User: The target is a UPF0175 family protein from Cyanophyceae, possibly one domain of it: MQITIDVPDNVAQRLSAEWGDVSHRLLEILVAEAYRSGIITAPEVCQILQLPSRLETHTFLKRMKVYLNHEGSEQLVNDIQTLLQELKTH
The starting design is an antibody Fv: VH: QVQLQQPGAELVKPGTSMKLSCKASGYTFTDHYMHWVKQRPGQGLEWIGMINPEIGNTKYNENFKSKATLTVDKSSSTAYMQFSSLTSEDSAVYYCVREDYEDGDVDGYFAYWGQGTTLTVSS VL: DIVLTQSPASLAVSLGQRATISCRASESLDWDGVLLLHWYQQKPGQPPKLLIFRASNLQSGIPVRFSGSGSRTDFTLTINPVEADDVATYYCHQYFKNPSTFGSGTKLEIK

This is the structural model for those sequences.
């Protein structure tokens, strides 16, 4: 299944400049949140993101949990929170 | 000293709703997913669903989505399962179960079980 | 959903002999060499008790006469030697994906 969302142009442009592959980064964020919410299991995270090992899956989940809670630039943090809110509404 | 305390028995009439409790102690309540499991007399184990006690998000077995609602109260370290409308098919033992992990792992298993609540639904 | 098929449904074993209980999964439970299949013992009036996690790891406090083995979809719980205290029903369990599922159980008796 494909999921399509509208992102404000100014946010999309800044995310593209910082991330390059915005679609992949959004998938990573979505999958990490689905794991934290109990929707999917760790083997499912590994399968969805095509991670090479159980160890890489551990590293990913620990990094994404820490990354989502860290202070970055205020604008980048706000952009991430905006995107997460848009994903939750659908 | 991990403990999951459940009432031993509840007797209720069909058509009522009720809330089963599971009081956790001996660990940080929000650090572990909580699961619920049903067992009818003389039968096997059925997974009902789970809740992340930190954020309140849930996942249900499809067979129980219309029957059960899982919630938590962080301030009392208590998990709850509420039934929507009880029938005789709901008579069973209900366990709460803490998901446990090896150090640093993200794939868990069911190491700590409550003693179970025997629910009897009879007219 | 991952179906766990246990066999036999019941068995009777003489004290001091070996008991073997099988669990077959409808999908592989192998995640990067780790087998996400667990075993529980349940005695009447008690909650299930974890015996073996990840197919072969003995839970703390469980006697070494319990052991587990398996690969991808075929798993075995072995009790050797069987003692009177082992009279119970045994369940296999997966949490490789949601919904989490259990086998139908195997009742062990002493003959």
């Amino acid at each position: 299944m494909q999921i399509t969302i509208d992102v404000p142009d100014n946010v999309a442009q800044r995310l593209s400049a910082e991330w390059g592959d915005v679609s992949h980064r959004l998938l990573e964020i979505l999958v990490a949140e689905a794991y934290r919410s109990g929707i999917i299991t760790a083997p499912e995270v590994c399968q969805i993101l095509q991670l090479p090992s159980r160890l890489e899956t551990h590293t990913f989940l620990k990094r994404m949990k820490v990354y989502l809670n860290h202070e970055g630039s205020e604008q980048l943090v706000n952009d991430i929170q905006t995107l997460l809110q848009e994903l939750k509404t659908h | 000293q991990v403990q999951l305390q459940q009432p031993g028995a509840e007797l209720v009439k069909p058509g009522t709703s009720m809330k089963l409790s599971c009081k956790a102690s001996g660990y940080t309540f929000t650090d572990h997913y909580m699961h619920w499991v049903k067992q009818r007399p003389g039968q096997g184990l059925e997974w009902i669903g789970m809740i992340n006690p930190e954020i309140g998000n849930t996942k249900y077995n499809e067979n129980f989505k219309s029957k059960a609602t899982l919630t938590v109260d962080k301030s009392s370290s208590t998990a709850y399962m509420q039934f929507s409308s009880l029938t005789s098919e709901d008579s069973a033992v209900y366990y709460c179960v803490r998901e446990d992990y090896e150090d640093g792992d993200v794939d868990g298993y069911f190491a700590y079980w409550g003693q179970g609540t025997t629910l009897t639904v009879s007219s | 959903d991952i179906v766990l098929t246990q066999s036999p449904a019941s068995l009777a074993v003489s004290l001091g002999q070996r008991a073997t209980i099988s669990c077959r999964a409808s999908e592989s439970l192998d995640w990067d060499g780790v087998l996400l299949l667990h075993w529980y013992q349940q005695k009447p009036g008690q909650p299930p008790k974890l015996l073996i996690f990840r197919a072969s790891n003995l839970q703390s406090g469980i006697p070494v006469r319990f052991s587990g083995s398996g690969s991808r979809t075929d798993f075995t719980l072995t009790i050797n030697p069987v003692e009177a205290d082992d009279v119970a029903t045994y369940y296999c369990h997966q949490y490789f994906k949601n919904p989490s599922t259990f086998g139908s159980g195997t009742k062990l008796e002493i003959k």
How does it sit?

Model: It lies across a mostly helical surface and the loop around target G38. CDR-H1 and CDR-H2 meet target Y35 through G38, and CDR-H3 reaches R54 through K62. The light chain covers target T41 through C46 and also meets R54. H: and L: mark the binder's heavy and light chains, numbered sequentially; unprefixed residues are the target's. Every structure and binding change here is a computational prediction, not an observation.

User: L:N98 hydrogen-bonds to the backbone of target G38. How would L:N98S fare against the starting design?

Model: It is predicted to be on par, so the start stays. Serine loses the bond and only grazes target I39, T41 and E44, which suggests that bond contributes little.

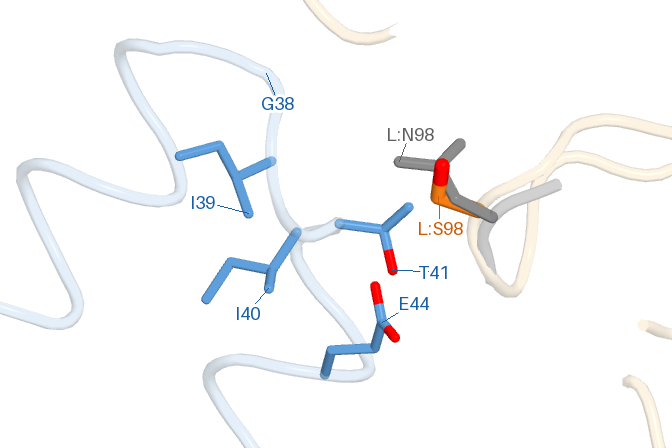
L:N98S near target G38, T41 and E44, with the old side chain gray, the new one orange and target residues blue. In every panel, a dashed line is a polar contact in that particular model; a bond that most other predictions lack is treated as absent in the text.

User: H:D105 forms a salt bridge with target R54 and lies against H58. H:V106 touches A42, H58 and L61, and its backbone bonds to Y35. Would H:D105L with H:V106I be worth keeping?

Model: No, predicted binding declines, and the mutant has no reliable pose. Leucine cannot pair with arginine, and isoleucine may crowd its neighbors, but either mutation could be responsible.

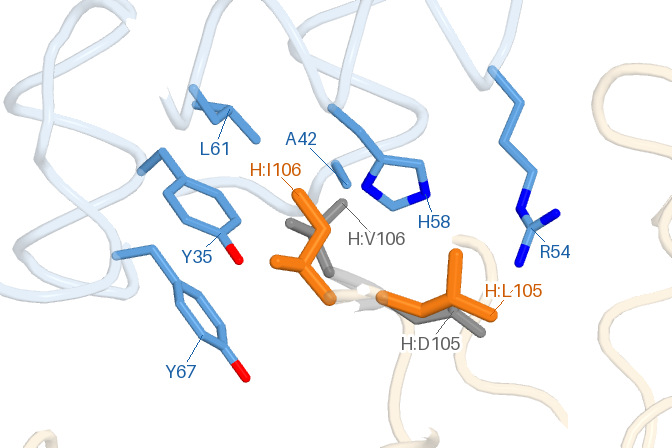
H:D105L and H:V106I near target Y35, R54, H58 and L61.

User: L:F96 rests on target P43, with a backbone hydrogen bond to T41. Does L:F96L improve or worsen binding?

Model: It worsens predicted binding and leaves the placement uncertain. Aromatic rings stack well against proline, so leucine probably lacks the flat face this spot favors.

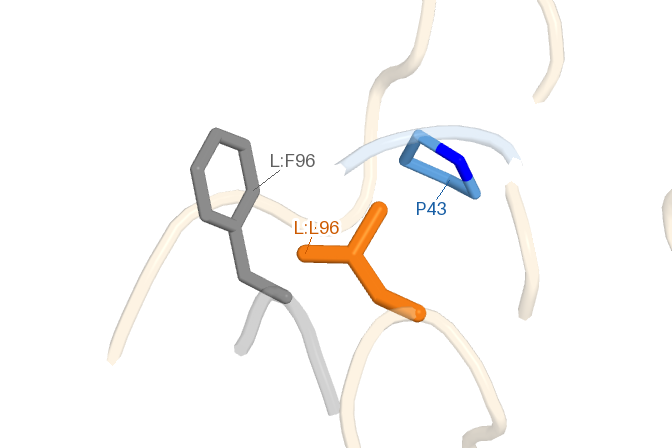
L:F96L beside target P43.

User: Suppose L:F96L comes with H:I55L and L:Y95W. H:I55 lies against target R36, and L:Y95 grazes T41. Does that mutant bind more tightly than the start?

Model: No, it is expected to bind less tightly, with no dependable pose. L:F96L is unfavorable alone, so this says little about the other two.

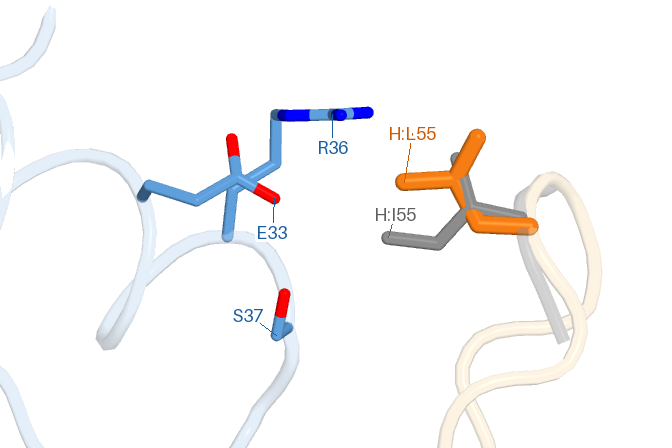
H:I55L near target E33, R36 and S37, with the mutant laid onto the earlier design's pose.

User: H:H32 has no steady contact, H:Y33 bonds to the backbone of target Y35 and R36, and L:N98 to that of G38. Is combining H:H32Y, H:Y33F and L:N98S an improvement or a regression?

Model: A predicted improvement, making this the best design so far. H:F33 trades hydrogen bonds for packing on target Y35, H:Y32 makes no steady contact, and L:S98 only brushes the surface. H:E54 gains a hydrogen bond to target N69, and H:K59 a contact with I39. Since L:N98S alone is neutral, the heavy-chain pair may matter more, perhaps through aromatic packing, but neither mutation is isolated.

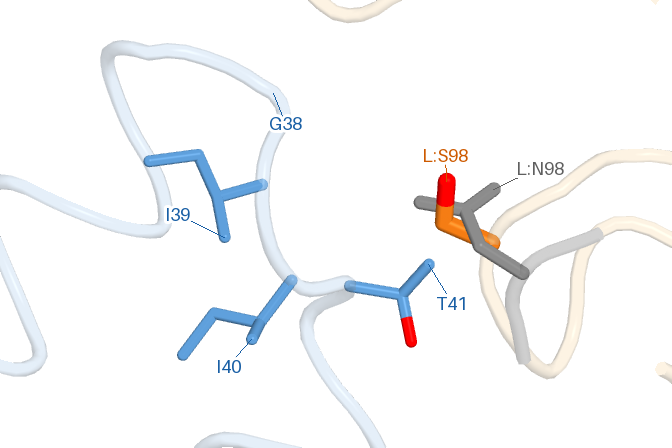
L:N98S near target G38, I39, I40 and T41.

User: Building on that, neither L:N57 nor L:S100 steadily touches the target. Do L:N57T and L:S100A leave binding intact?

Model: Yes, predicted binding is essentially untouched, and they are not carried forward. The new residues also stay clear of the target, which probably explains it.

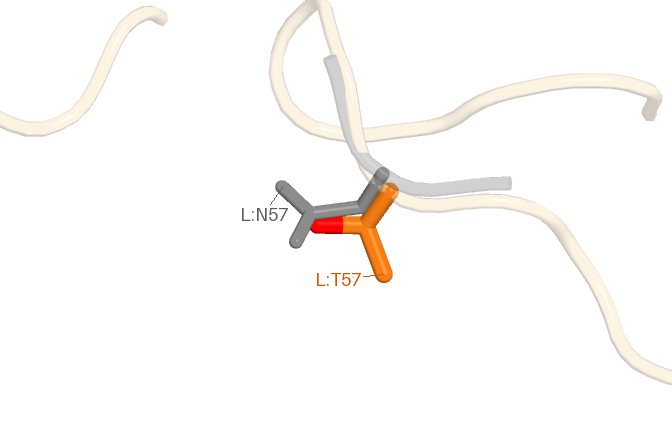
L:N57T, with no target residue close enough to draw.

User: H:I55 lies against target R36, while L:S98 brushes G38, I39, T41 and E44. How would H:I55L with L:S98D fare against the best design so far?

Model: It is predicted to be far worse, and no pose is convincing. Aspartate near target E44 could be repelled, and leucine may fit R36 less well; the two effects cannot be separated.

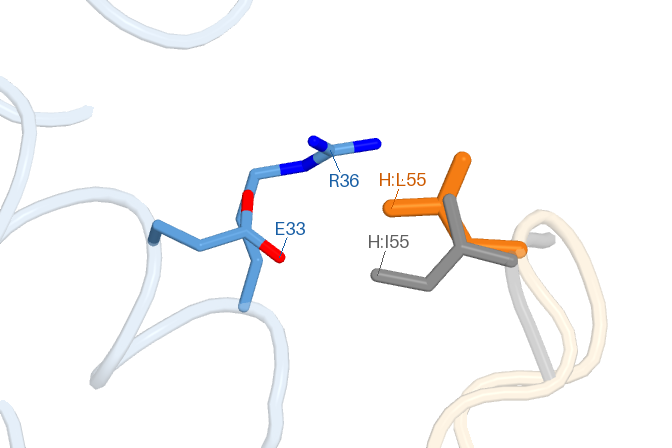
H:I55L near target E33 and R36, with the mutant laid onto the earlier design's pose.

User: H:F33 contacts target Y35, and H:D107 has a salt bridge to R54 and a hydrogen bond to H58. Would H:F33P with H:D107I be worth adopting?

Model: No, computed binding falls sharply and the pose is unresolved. The pair removes both an aromatic ring and a charge partner for target R54, and proline may distort CDR-H1. Any of these could contribute.

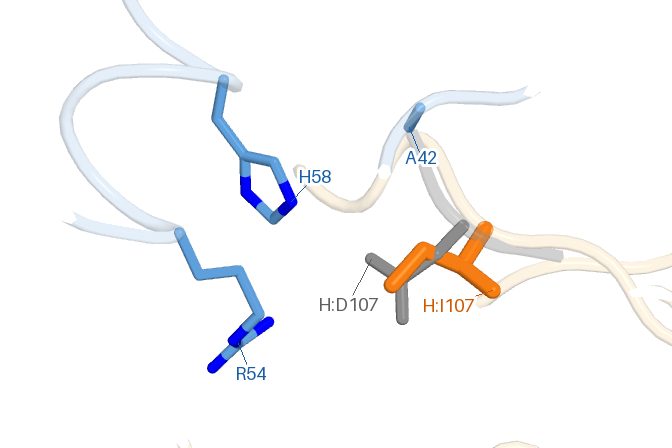
H:D107I near target A42, R54 and H58.

User: H:F33 meets target Y35, H:N57 hydrogen-bonds to and rests on S37, and L:F96 holds T41 and P43. Do H:F33Y, H:N57L and L:F96S together help or hurt?

Model: They hurt predicted binding greatly, leaving no trustworthy pose. H:F33Y restores the starting residue, leucine cannot make the side-chain bond to target S37, and serine removes the ring over P43. That last loss fits the L:F96L result, though the blame may be shared.

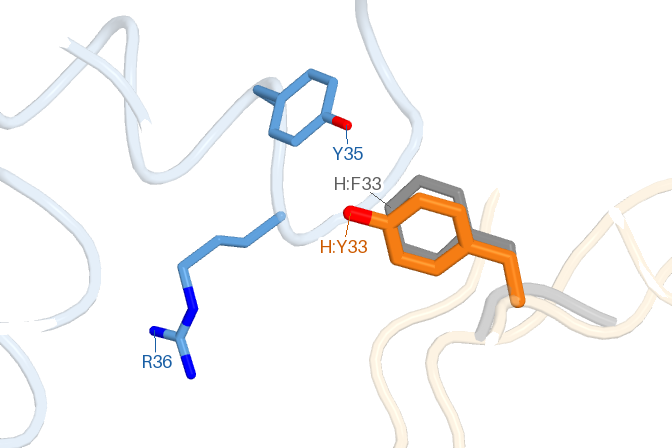
H:F33Y near target Y35 and R36, with the mutant laid onto the earlier design's pose.

User: The backbone of H:G104 bonds to target K62, and L:F96 sits at T41 and P43. Does H:G104K with L:F96I bind more tightly than the best design so far?

Model: No, less tightly by prediction, and its placement is unclear. Losing the ring is again a plausible cause, and the new lysine may also be repelled by target K62.

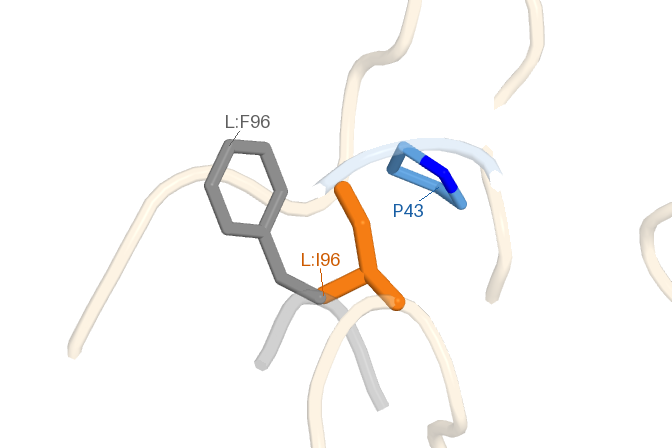
L:F96I beside target P43.

User: H:I55 touches target R36, H:N57 bonds to S37, and L:V34 leans on R54. Is the mutant with H:I55V, H:N57S and L:V34L a step forward or back?

Model: A predicted step back, without a reliable pose. Two shorter side chains may fall short of target R36 and S37, or the longer leucine may crowd R54. No single cause stands out.

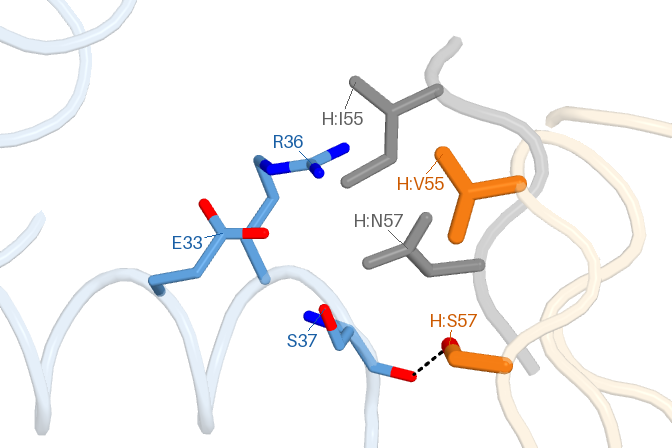
H:N57S and H:I55V near target E33, R36 and S37.

User: L:W31 spans target A42, P43, C46, R54 and T57, and H:I55 meets R36. Do H:I55Y and L:W31F leave binding intact?

Model: No, they severely impair modelled binding, and no clear pose emerges. Phenylalanine offers less surface than tryptophan, while tyrosine may be too bulky beside target R36. Either could account for it.

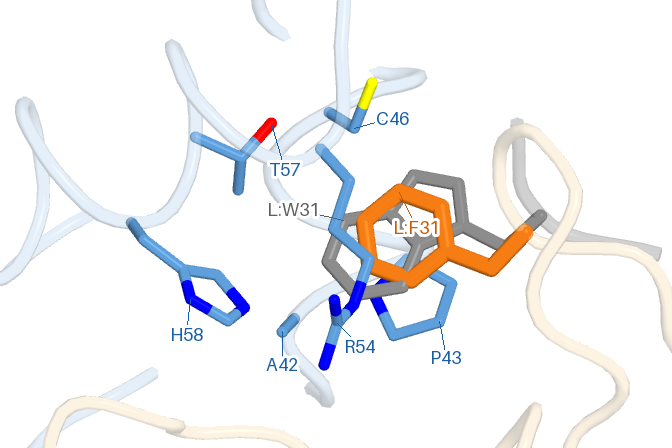
L:W31F near target A42, P43, C46, R54, T57 and H58.

User: H:N52 bonds to the backbone of target R36, H:D107 engages R54 and H58, and L:Y95 now rests on T41. How would H:N52S, H:D107L and L:Y95A fare together?

Model: Far worse, according to the prediction, with the pose in doubt. This is another large loss in a mutant lacking the H:D107 charge, which hints that its salt bridge matters. Shortening the other two side chains could also cost contacts.

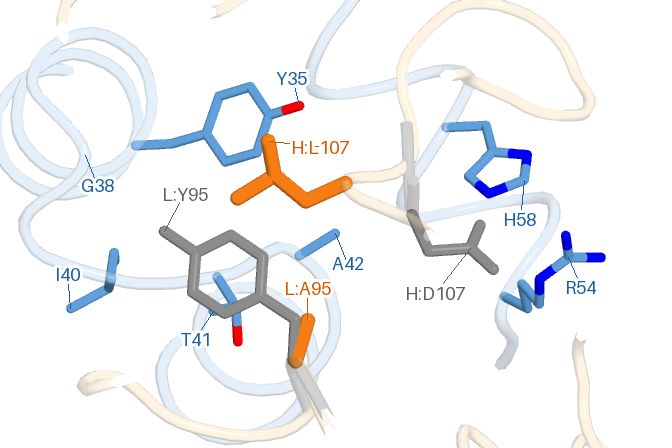
H:D107L and L:Y95A near target T41, A42, R54 and H58, with the mutant laid onto the earlier design's pose.

User: With L:Y95 resting on target T41, would L:Y95L alone be worth keeping?

Model: Not especially; predicted binding barely changes, so tyrosine stays. Leucine only skims target T41, and L:L36 loses its contact with P43. This position apparently needs its ring less than neighboring L:F96 does.

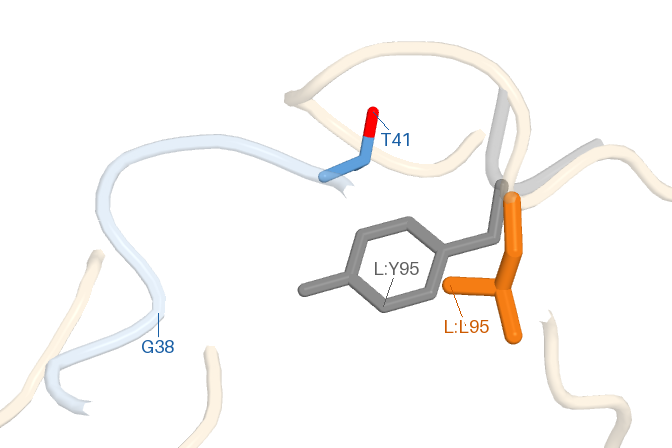
L:Y95L near target G38 and T41.

User: H:T58 only grazes target S37. Does H:T58A improve or worsen binding?

Model: It improves predicted binding and becomes the best design so far. Alanine grazes target S37 just as threonine does, so the contacts do not explain the gain.

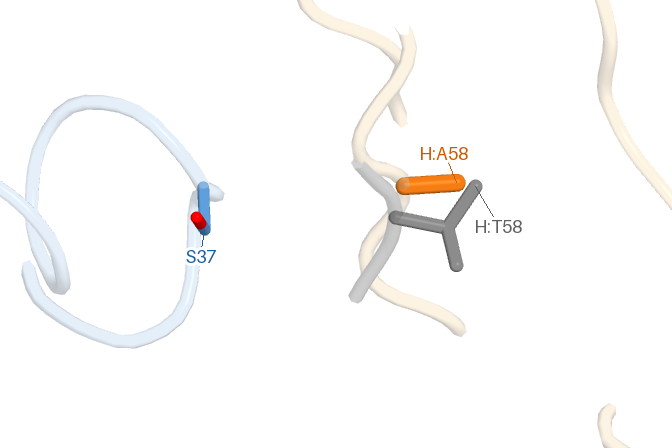
H:T58A beside target S37.

User: H:Y101 has no steady contact. H:V106 lies against target H58 and L61, with its backbone bonded to Y35. Does adding H:Y101P and H:V106S give tighter binding?

Model: Yes, predicted binding is tighter, and both are carried forward. H:P101 makes no steady contact, and H:S106 only brushes target Y35 and H58. The backbone bond to Y35 passes to H:G104, and H:D103 gains packing and a salt bridge with target K65, while H:D105 and H:D107 let go of H58. CDR-H3 seems to settle differently, favoring the target's lysines, though neither mutation can be credited alone.

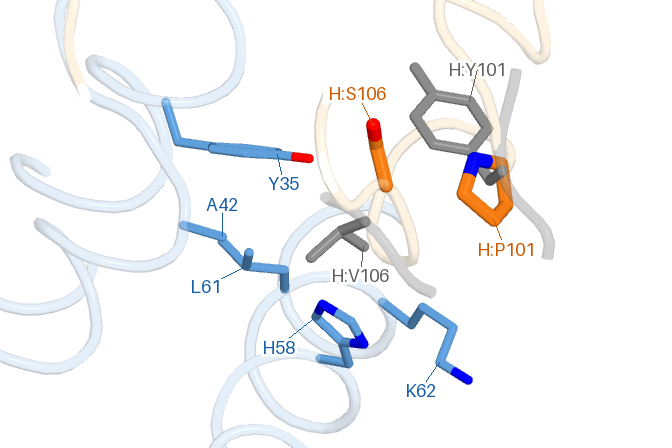
H:V106S and H:Y101P near target Y35, H58, L61 and K62.

User: H:G104 now bonds to target Y35 through its backbone, and L:R54 sits near the like-charged target R54. Is H:G104V with L:R54W an improvement or a regression?

Model: Neither; it is predicted to be on par and is not kept. Valine nestles against target L61, K62 and K65, and tryptophan removes the like charge but hardly reaches R54. H:D103 takes over the Y35 bond and H:D107 regains H58, while H:D105 loses its packing on K62. Gains and losses may cancel.

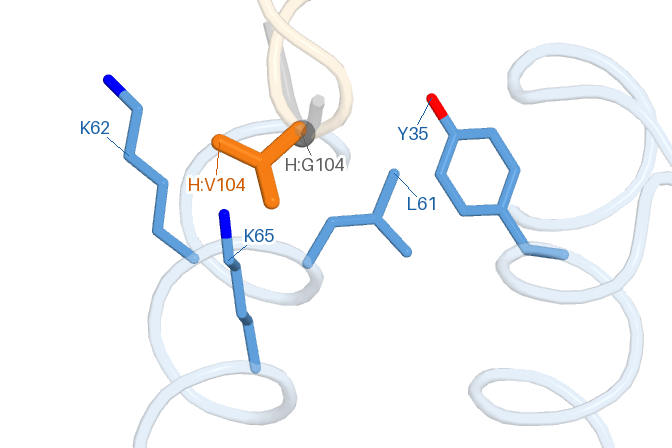
H:G104V near target Y35, L61, K62 and K65.

User: L:W31 covers target A42, P43, C46, R54, T57 and now H58. Does L:W31L leave binding intact?

Model: No, it impairs predicted binding. Leucine reaches only target P43, C46 and R54. L:D32 loses its backbone-directed hydrogen bond and packing at R54, and H:D103 its packing on K65, although L:L36 regains P43. The broad tryptophan ring probably both fills this patch and steadies its neighbors.

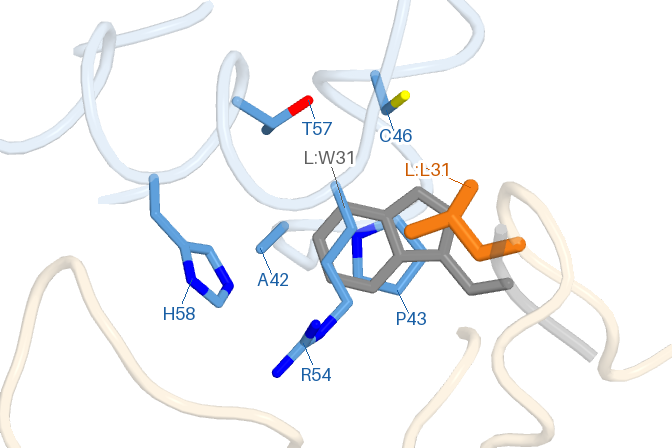
L:W31L near target A42, P43, C46, R54, T57 and H58.

User: Which design comes out best overall?

Model: The one carrying H:H32Y, H:Y33F, H:T58A, H:Y101P, H:V106S and L:N98S. It has a confidently modelled interface and is predicted to bind far better than the start: VH: QVQLQQPGAELVKPGTSMKLSCKASGYTFTDYFMHWVKQRPGQGLEWIGMINPEIGNAKYNENFKSKATLTVDKSSSTAYMQFSSLTSEDSAVYYCVREDPEDGDSDGYFAYWGQGTTLTVSS VL: DIVLTQSPASLAVSLGQRATISCRASESLDWDGVLLLHWYQQKPGQPPKLLIFRASNLQSGIPVRFSGSGSRTDFTLTINPVEADDVATYYCHQYFKSPSTFGSGTKLEIK

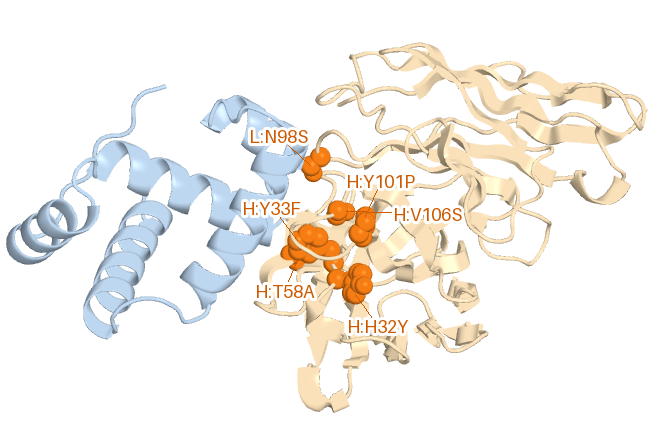
The final complex, with the target pale blue, the binder pale orange and side chains that differ from the start as orange spheres.

User: What does this target want from a binder?

Model: The predictions most clearly favor two aromatics around target P43: tryptophan at L:31, reaching across to R54, and phenylalanine at L:96. Leucine at either costs predicted binding, whereas L:95 tolerates it.

They also appear to favor acidic partners for the target's basic residues. In the best design H:D107 pairs with R54, H:D105 with K62, and H:D31, H:E54 and H:D103 with K65. Along target Y35 to S37, it uses phenylalanine at H:33, isoleucine at H:55 and hydrogen-bonding asparagines at H:52 and H:57. Both patterns rest on contacts and combined mutations, so they are less certain. Alanine is favored at H:58, and proline at H:101 together with serine at H:106.

The predictions argue against shrinking the aromatics at L:31 and L:96 and, more tentatively, against replacing the CDR-H3 aspartates at H:105 and H:107 with hydrophobic residues or placing an acid at L:98 near target E44.